Student: The target is avidin from Sinorhizobium: MWRCGATMILLSVMGARMRIMGGVIAALMLVSSAEAQSISAGSTWVNDGGSELTIVSISNEGELTGTYVNKVTGFDCQNETMAVKGWLDGNLLSFTVRWKNANKDCASITSWTGYFAAGKIFTDWDLVYTAANTGLPTHLKESNVFRPK

The starting nanobody, numbered sequentially along its chain, is: QVQLVESGGGLVQAGDSLTLSCAASGRTFSIIIMGWFRQHPGKEREFVASINFINRSTYYADSVKGRFTISRDDVKNMVYLQMNSLKPEDTAVYYCAALVRIRNADNAKNYDYWGQGTQVTVSS

A model of the two together, with the target as the first chain:
């Protein structure tokens, strides 16, 4: 029988007293903090650029709605709230922003496709716009990871 | 594969105006943002202004808002920094830089290509 003295640990090591089987002390379990939300209505997610995805609704058929606020400096529509539409299927998702609202029209569209794993949303995105110097549609593509806010 | 060359620096008096130019060459089709940064002696480069090549929006550091204007000439592949009402604290080496990925435009570490810099000195 092991005793955990009050002088030993500030944090409660799972407070469990363990009977040692075979002489092995249960190594101190690292307590996982409560994980932030899964992809659910009301959840908010932030990427490395500080941009925010808020999930507003998910229908029974997996249709996703929400809002997106770009926080990346130097790009149009920064700090503008944009409508999000997309799909959730288990851990898989997609969502799209048309960069236009009542205040601004940034003449571009971004779509993200990705998956939820390990408390994060891993995505690849594709931004399409018309290049001013050529008049031709142009794509930019990168990865984006969102974490709970 | 993008080369940037600044010009237009010099010595001026407080209250004067000055226009800096940045000529871009090479694979300029990849540029998403052109930025101006400046470096005071002994300090890190600090953001001054940027212009977005996608949506034509401009952004300014608070210290230069209302005094500086960034613009571009698509035909000449030129970006300009019009600096009005210059102050001694505007004295610095000014750099133009090009950003080819969607990253924060006010962070020098995100810029992929840099010019050599041009000195601006504002005497009182």
């Amino acid at each position: 029988m092991w005793r955990c003295g009050a002088t030993m640990i500030l944090l409660s090591v799972m407070g469990a007293r363990m009977r040692i089987m075979g002489g092995v002390i249960a190594a101190l379990m690292l307590v996982s903090s409560a994980e932030a939300q899964s992809i659910s209505a009301g959840s908010t997610w932030v990427n490395d650029g500080g941009s925010e995805l808020t999930i507003v609704s998910i229908s029974n058929e997996g249709e996703l709605t929400g809002t997106y606020v770009n926080k990346v400096t130097g790009f149009d529509c920064q700090n503008e709230t944009m409508a999000v539409k997309g799909w959730l299927d288990g851990n898989l998702l997609s969502f799209t922003v048309r960069w236009k609202n009542a205040n601004k029209d940034c003449a571009s569209i971004t779509s993200w496709t990705g998956y939820f794993a390990a408390g994060k949303i891993f995505t690849d995105w594709d931004l399409v716009y018309t290049a001013a110097n050529t008049g031709l549609p142009t794509h930019l593509k990168e990865s984006n990871v969102f974490r709970p806010k | 594969q993008v080369q940037l060359v600044e010009s237009g620096g010099g010595l001026v008096q407080a209250g004067d105006s000055l226009t800096l130019s940045c000529a871009a060459s090479g694979r300029t089709f990849s540029i998403i943002i052109m930025g101006w940064f400046r470096q005071h002696p002994g300090k890190e480069r600090e953001f001054v202004a940027s212009i977005n090549f996608i949506n034509r929006s401009t952004y300014y550091a608070d210290s230069v808002k209302g005094r500086f204007t960034i613009s571009r000439d698509d035909v000449k592949n030129m970006v300009y920094l019009q600096m009005n009402s210059l102050k001694p604290e505007d004295t610095a080496v000014y750099y133009c830089a090009a950003l080819v990925r969607i990253r924060n435009a006010d962070n020098a570490k995100n810029y992929d290509y840099w010019g050599q810099g041009t000195q601006v000195t504002v005497s009182s």

Tutor: None of these binders has been made or tested, so every structure and binding effect is a prediction.

Student: Does the N55L, Y59R mutant outperform the starting design?

Tutor: No, it is predicted to bind worse. In the binder's CDR2, N55 rests against target D76, while Y59 lies against target G74 and F75 and hydrogen-bonds to the F75 backbone. The mutant has no reliable docking position, so its contacts are unknown. Losing the aromatic ring may hurt, but the mutations can't be separated.

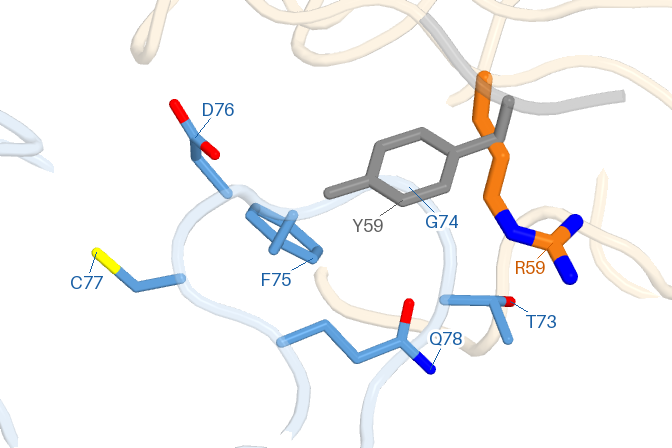
Y59R near target G74, F75 and D76, with the old side chain gray, the new one orange and target residues blue. In every panel, a dashed line is a polar contact in that particular model; the text goes by what most predictions agree on, which may be fewer bonds.

Student: True or false: I33F, S50K, N52P and A105Q together strengthen binding.

Tutor: False; predicted binding weakens, and the placement becomes uncertain. Binder I33 touches target G74 and F75, S50 grazes G74, N52 hydrogen-bonds to the G74 backbone, and A105 bonds through its backbone to T73. Bulkier residues may crowd this loop, and proline lacks asparagine's hydrogen-bonding side chain.

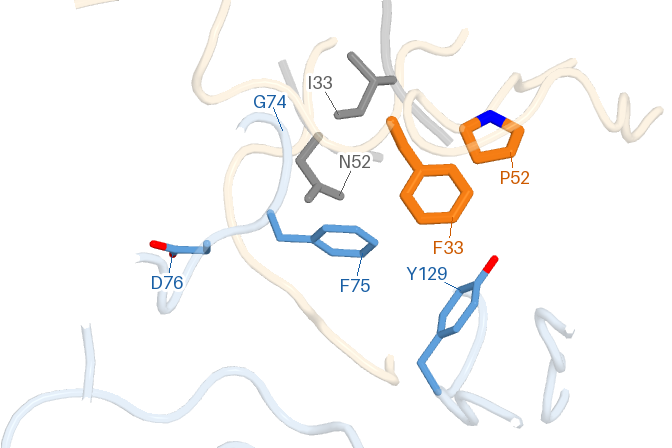
I33F and N52P beside target G74, F75 and D76.

Student: Does R103M favour or disfavour binding?

Tutor: It disfavours predicted binding, leaving no dependable pose. In CDR3, R103 only brushes target V72, T73 and F75, which doesn't explain the loss. Its positive charge may matter. We keep the starting design.

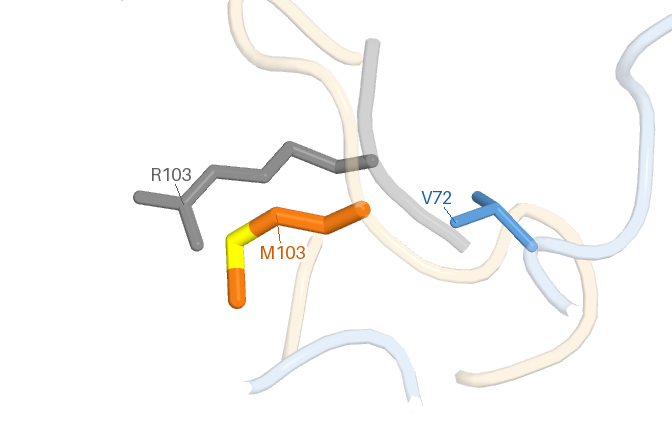
R103M near target V72.

Student: Is the nanobody a worse binder after F53Y and N104D?

Tutor: No, it is predicted to bind better, and this becomes the working design. Binder F53 has no lasting target contact, whereas Y53 lightly touches Y129 and A132. D104 keeps the hydrogen bond that N104 makes to the target's T73 backbone. The tyrosine's added reach or the new charge could help.

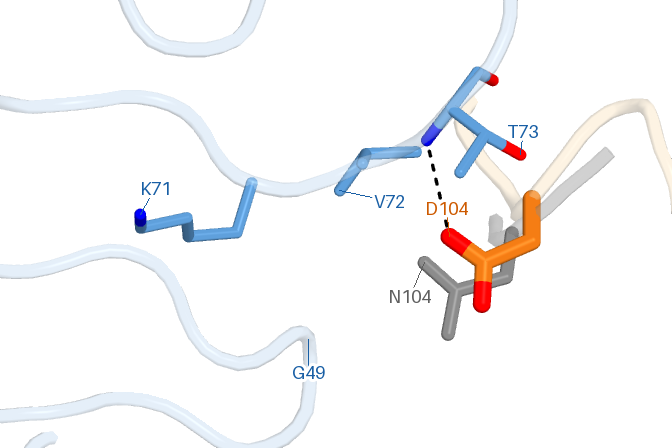
N104D beside target K71, V72 and T73.

Student: Are S50Y and Y53H bad news for binding?

Tutor: Yes, predicted binding is far worse, with no settled pose. Binder S50 skims target G74, where a tyrosine ring may not fit. Histidine also replaces the tyrosine that reaches target Y129 and A132.

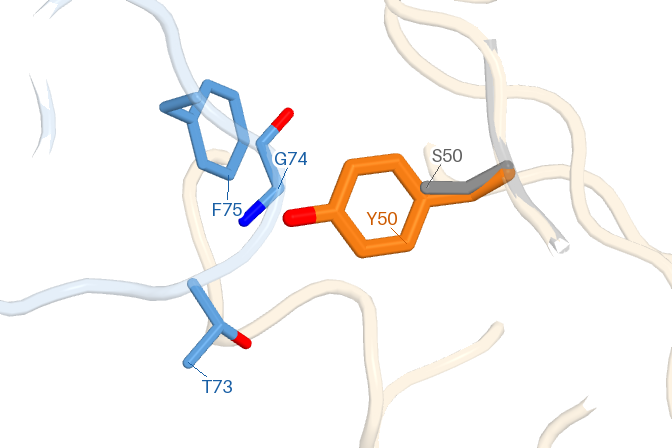
S50Y near target T73, G74 and F75, with the mutant laid onto the earlier design's pose.

Student: Is the combination T28H, Y53H and R103H neutral?

Tutor: No, it is predicted to be very detrimental, and the mutant can't be placed reliably. Binder T28 has no regular contact and Y53 only light ones, but in the working design R103 forms a salt bridge with target E142. Histidine is shorter and mostly uncharged, so probably can't sustain it.

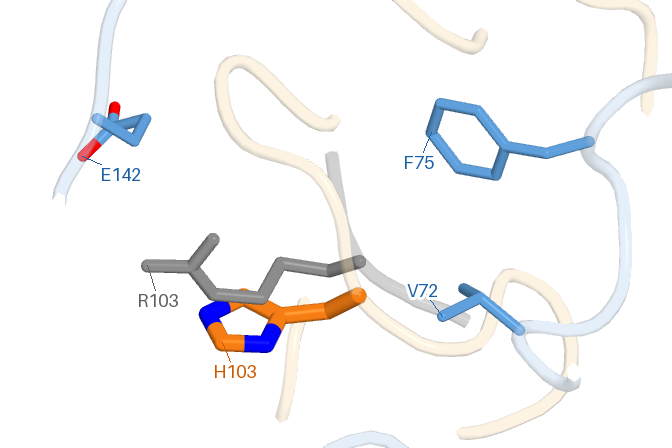
R103H near target V72, F75 and E142.

Student: Does the I32V, D104S, D106H mutant outperform the working design?

Tutor: No, it is expected to bind far worse, and its pose is unclear. Binder I32 leans on target F75 and L140, while binder D104 and D106 both hydrogen-bond to T73. Replacing both aspartates may loosen CDR3's grip, though no mutation is isolated.

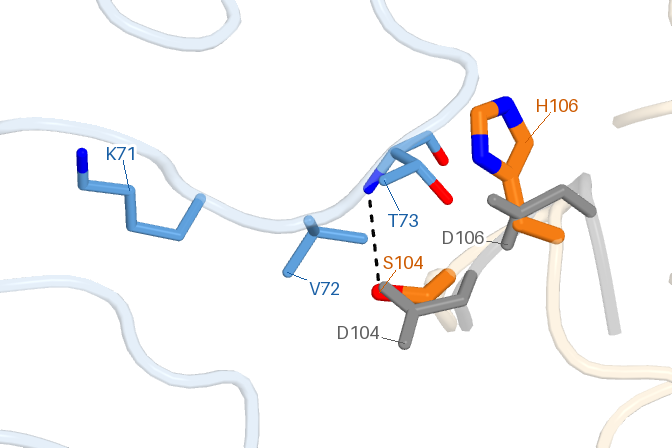
D104S and D106H beside target K71, V72 and T73.

Student: True or false: S50V, Y53F, L99I and D104E strengthen binding.

Tutor: False; modelled binding drops sharply, without a trustworthy pose. Binder S50 and Y53 touch the target lightly, and L99 has no steady contact. Glutamate keeps D104's charge, but its extra length may misplace the bond to the target's T73 backbone. Y53F also undoes part of the earlier winning pair.

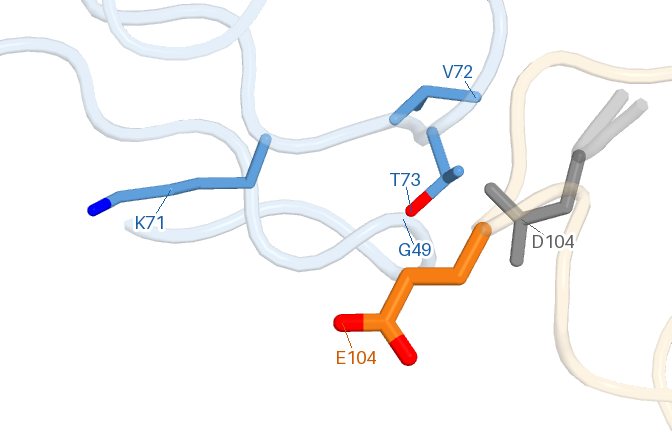
D104E near target K71, V72 and T73.

Student: Do I32T, N52S, Y53M and N55D favour or disfavour binding?

Tutor: Neither; predicted binding is about the same, so the working design stays. T32 has only a faint hold on target F75 and L140, and M53 just grazes A132. S52 gives up the bond to target G74's backbone and rests on F75, while binder S57 switches its bond from D76 to that backbone. D55 touches F75 and D76 and, like N55, bonds to D76, here through the target's backbone. Gains and losses may cancel.

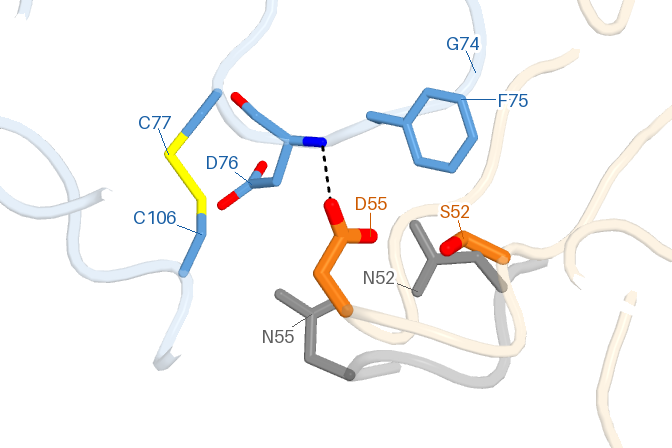
N55D and N52S beside target G74, F75 and D76.

Student: Is it a worse binder after I33D and I54L?

Tutor: Yes, far worse in the prediction, with no clear docking position. Binder I33 sits against target G74 and F75, and I54 against F75 and Y129. Burying a charge beside a phenyl ring is usually costly, though leucine's different branching could also contribute.

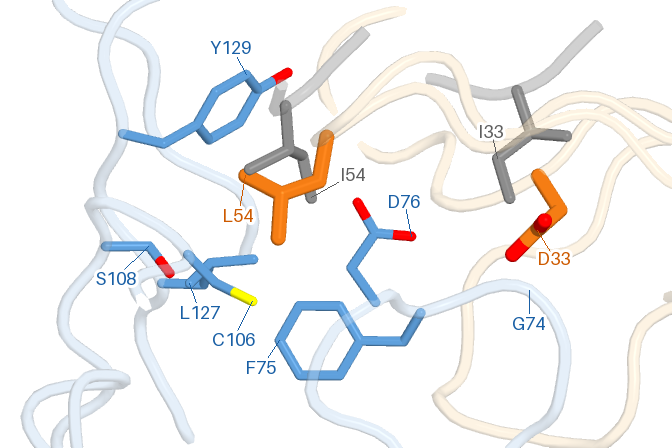
I54L and I33D near target G74, F75 and Y129.

Student: Are S57K, R103N and A105H bad news?

Tutor: Yes, computed binding falls steeply and the pose is unresolved. Binder S57 hydrogen-bonds to target D76, R103 pairs with E142, and A105's backbone bonds to T73. Asparagine can't form a salt bridge, and the larger lysine and histidine may crowd the loop.

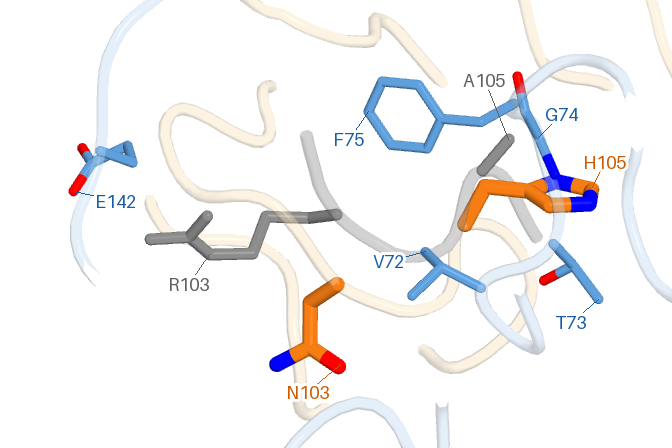
A105H and R103N near target T73, F75 and E142.

Student: Is N55G neutral?

Tutor: No, it is predicted to be strongly beneficial, and becomes the working design. Binder N55 hydrogen-bonds to target D76, which glycine merely brushes. Elsewhere, the backbone of binder T28 gains a bond to target N133. The local contacts don't explain the gain; perhaps glycine lets CDR2 relax and the nanobody settle differently.

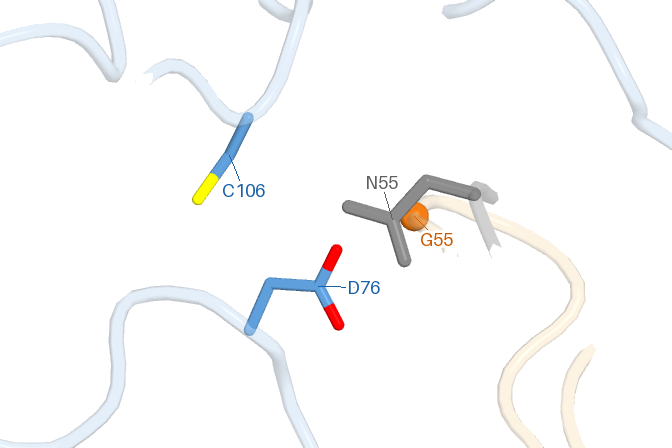
N55G near target D76 and C106.

Student: Does the I32V, I33V, T58P, I102V mutant outperform the working design?

Tutor: Yes, it is predicted to, and we carry it forward. All three valines still meet target F75, although V32 and V102 lose L140 and V33 loses G74. V102 keeps V72 and W125 and adds a bond from its backbone to E142. P58, like T58, makes no lasting contact. Binder N52 gains a bond to target D76, and Y59 reaches T73. Smaller hydrophobic side chains may allow a closer fit, but the credit belongs to the set.

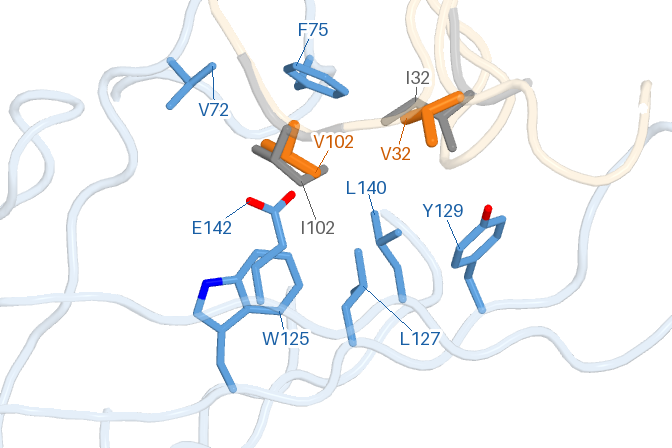
I102V and I32V near target V72, F75, W125 and L140.

Student: True or false: F29D, S30E and G55D strengthen binding.

Tutor: True, predicted binding improves, giving a new working design. In CDR1, D29 grazes target N133 as F29 does, and position 30 still has no regular contact. D55 hydrogen-bonds to the target's D76 backbone and nestles against D76 and C106. Binder R56 gains a bond to the T130 backbone, and S57 rearranges its bonding to D76, while N52 loses its D76 bond and I54 leaves F75. Aspartate may suit this spot by accepting a backbone hydrogen bond, but the CDR1 charges could contribute too.

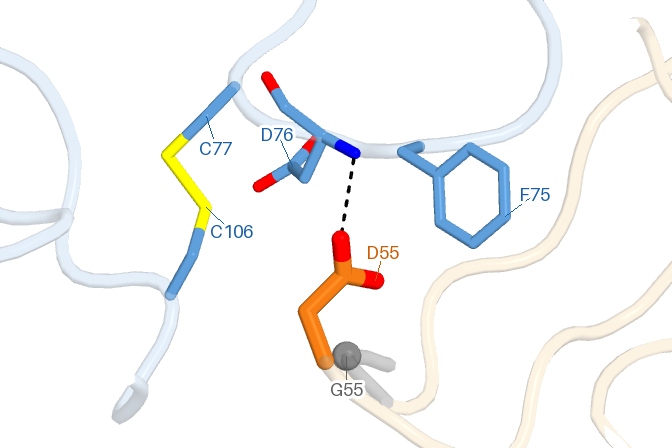
G55D beside target F75, D76 and C106.

Student: Do Y59H, D104Y, A105L and D106N favour or disfavour binding?

Tutor: They strongly disfavour predicted binding, and no convincing pose emerges. Binder Y59 covers target T73 and G74, and residues 104 to 106 all hydrogen-bond to T73. Adding bulk and removing negative charge plausibly disrupts that arrangement.

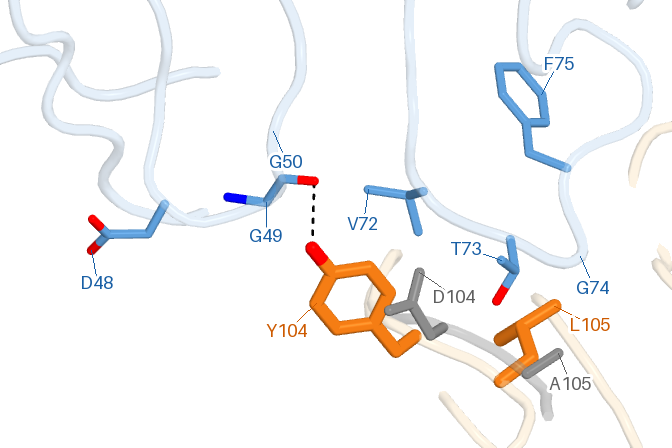
D104Y and A105L near target V72, T73 and G74.

Student: Which design is best overall?

Tutor: The working design, carrying F29D, S30E, I32V, I33V, F53Y, N55D, T58P, I102V and N104D. It is predicted to bind far better than the start, with a confidently modelled interface.

Its sequence is: QVQLVESGGGLVQAGDSLTLSCAASGRTDEIVVMGWFRQHPGKEREFVASINYIDRSPYYADSVKGRFTISRDDVKNMVYLQMNSLKPEDTAVYYCAALVRVRDADNAKNYDYWGQGTQVTVSS

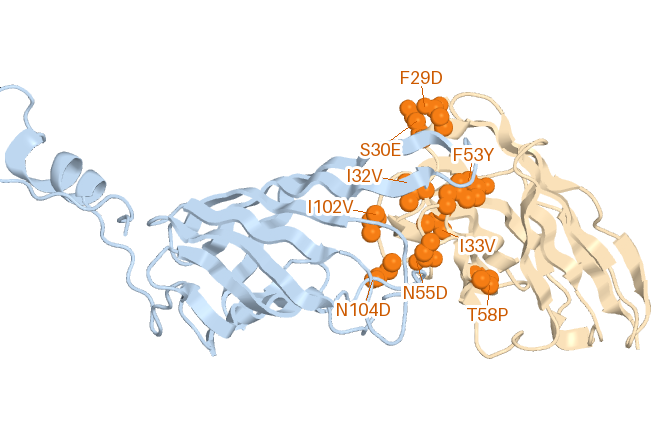
The final complex, with the target pale blue, the binder pale orange and side chains that differ from the start as orange spheres.

Student: What does this target want from a binder?

Tutor: The predictions favor a close fit around the target's V72 to D76 loop. Target F75 suits compact hydrophobic residues, here valines at binder positions 32, 33 and 102. Target T73 takes hydrogen bonds from binder D104, D106 and the backbone of the small A105, with Y59 alongside. Short polar residues at binder 52, 55 and 57 bond to the G74 and D76 backbone, though glycine also does well at 55.

Around that core, the predictions favor binder R103 pairing with target E142, I54 against Y129, and Y53 against A132 and N133.

They argue against replacing R103, where even a lone mutation lowers predicted binding. Bulk at binder 50 or 105, charge at 33 and disruption of the aspartates at 104 and 106 also look risky, though those warnings come only from combined mutations.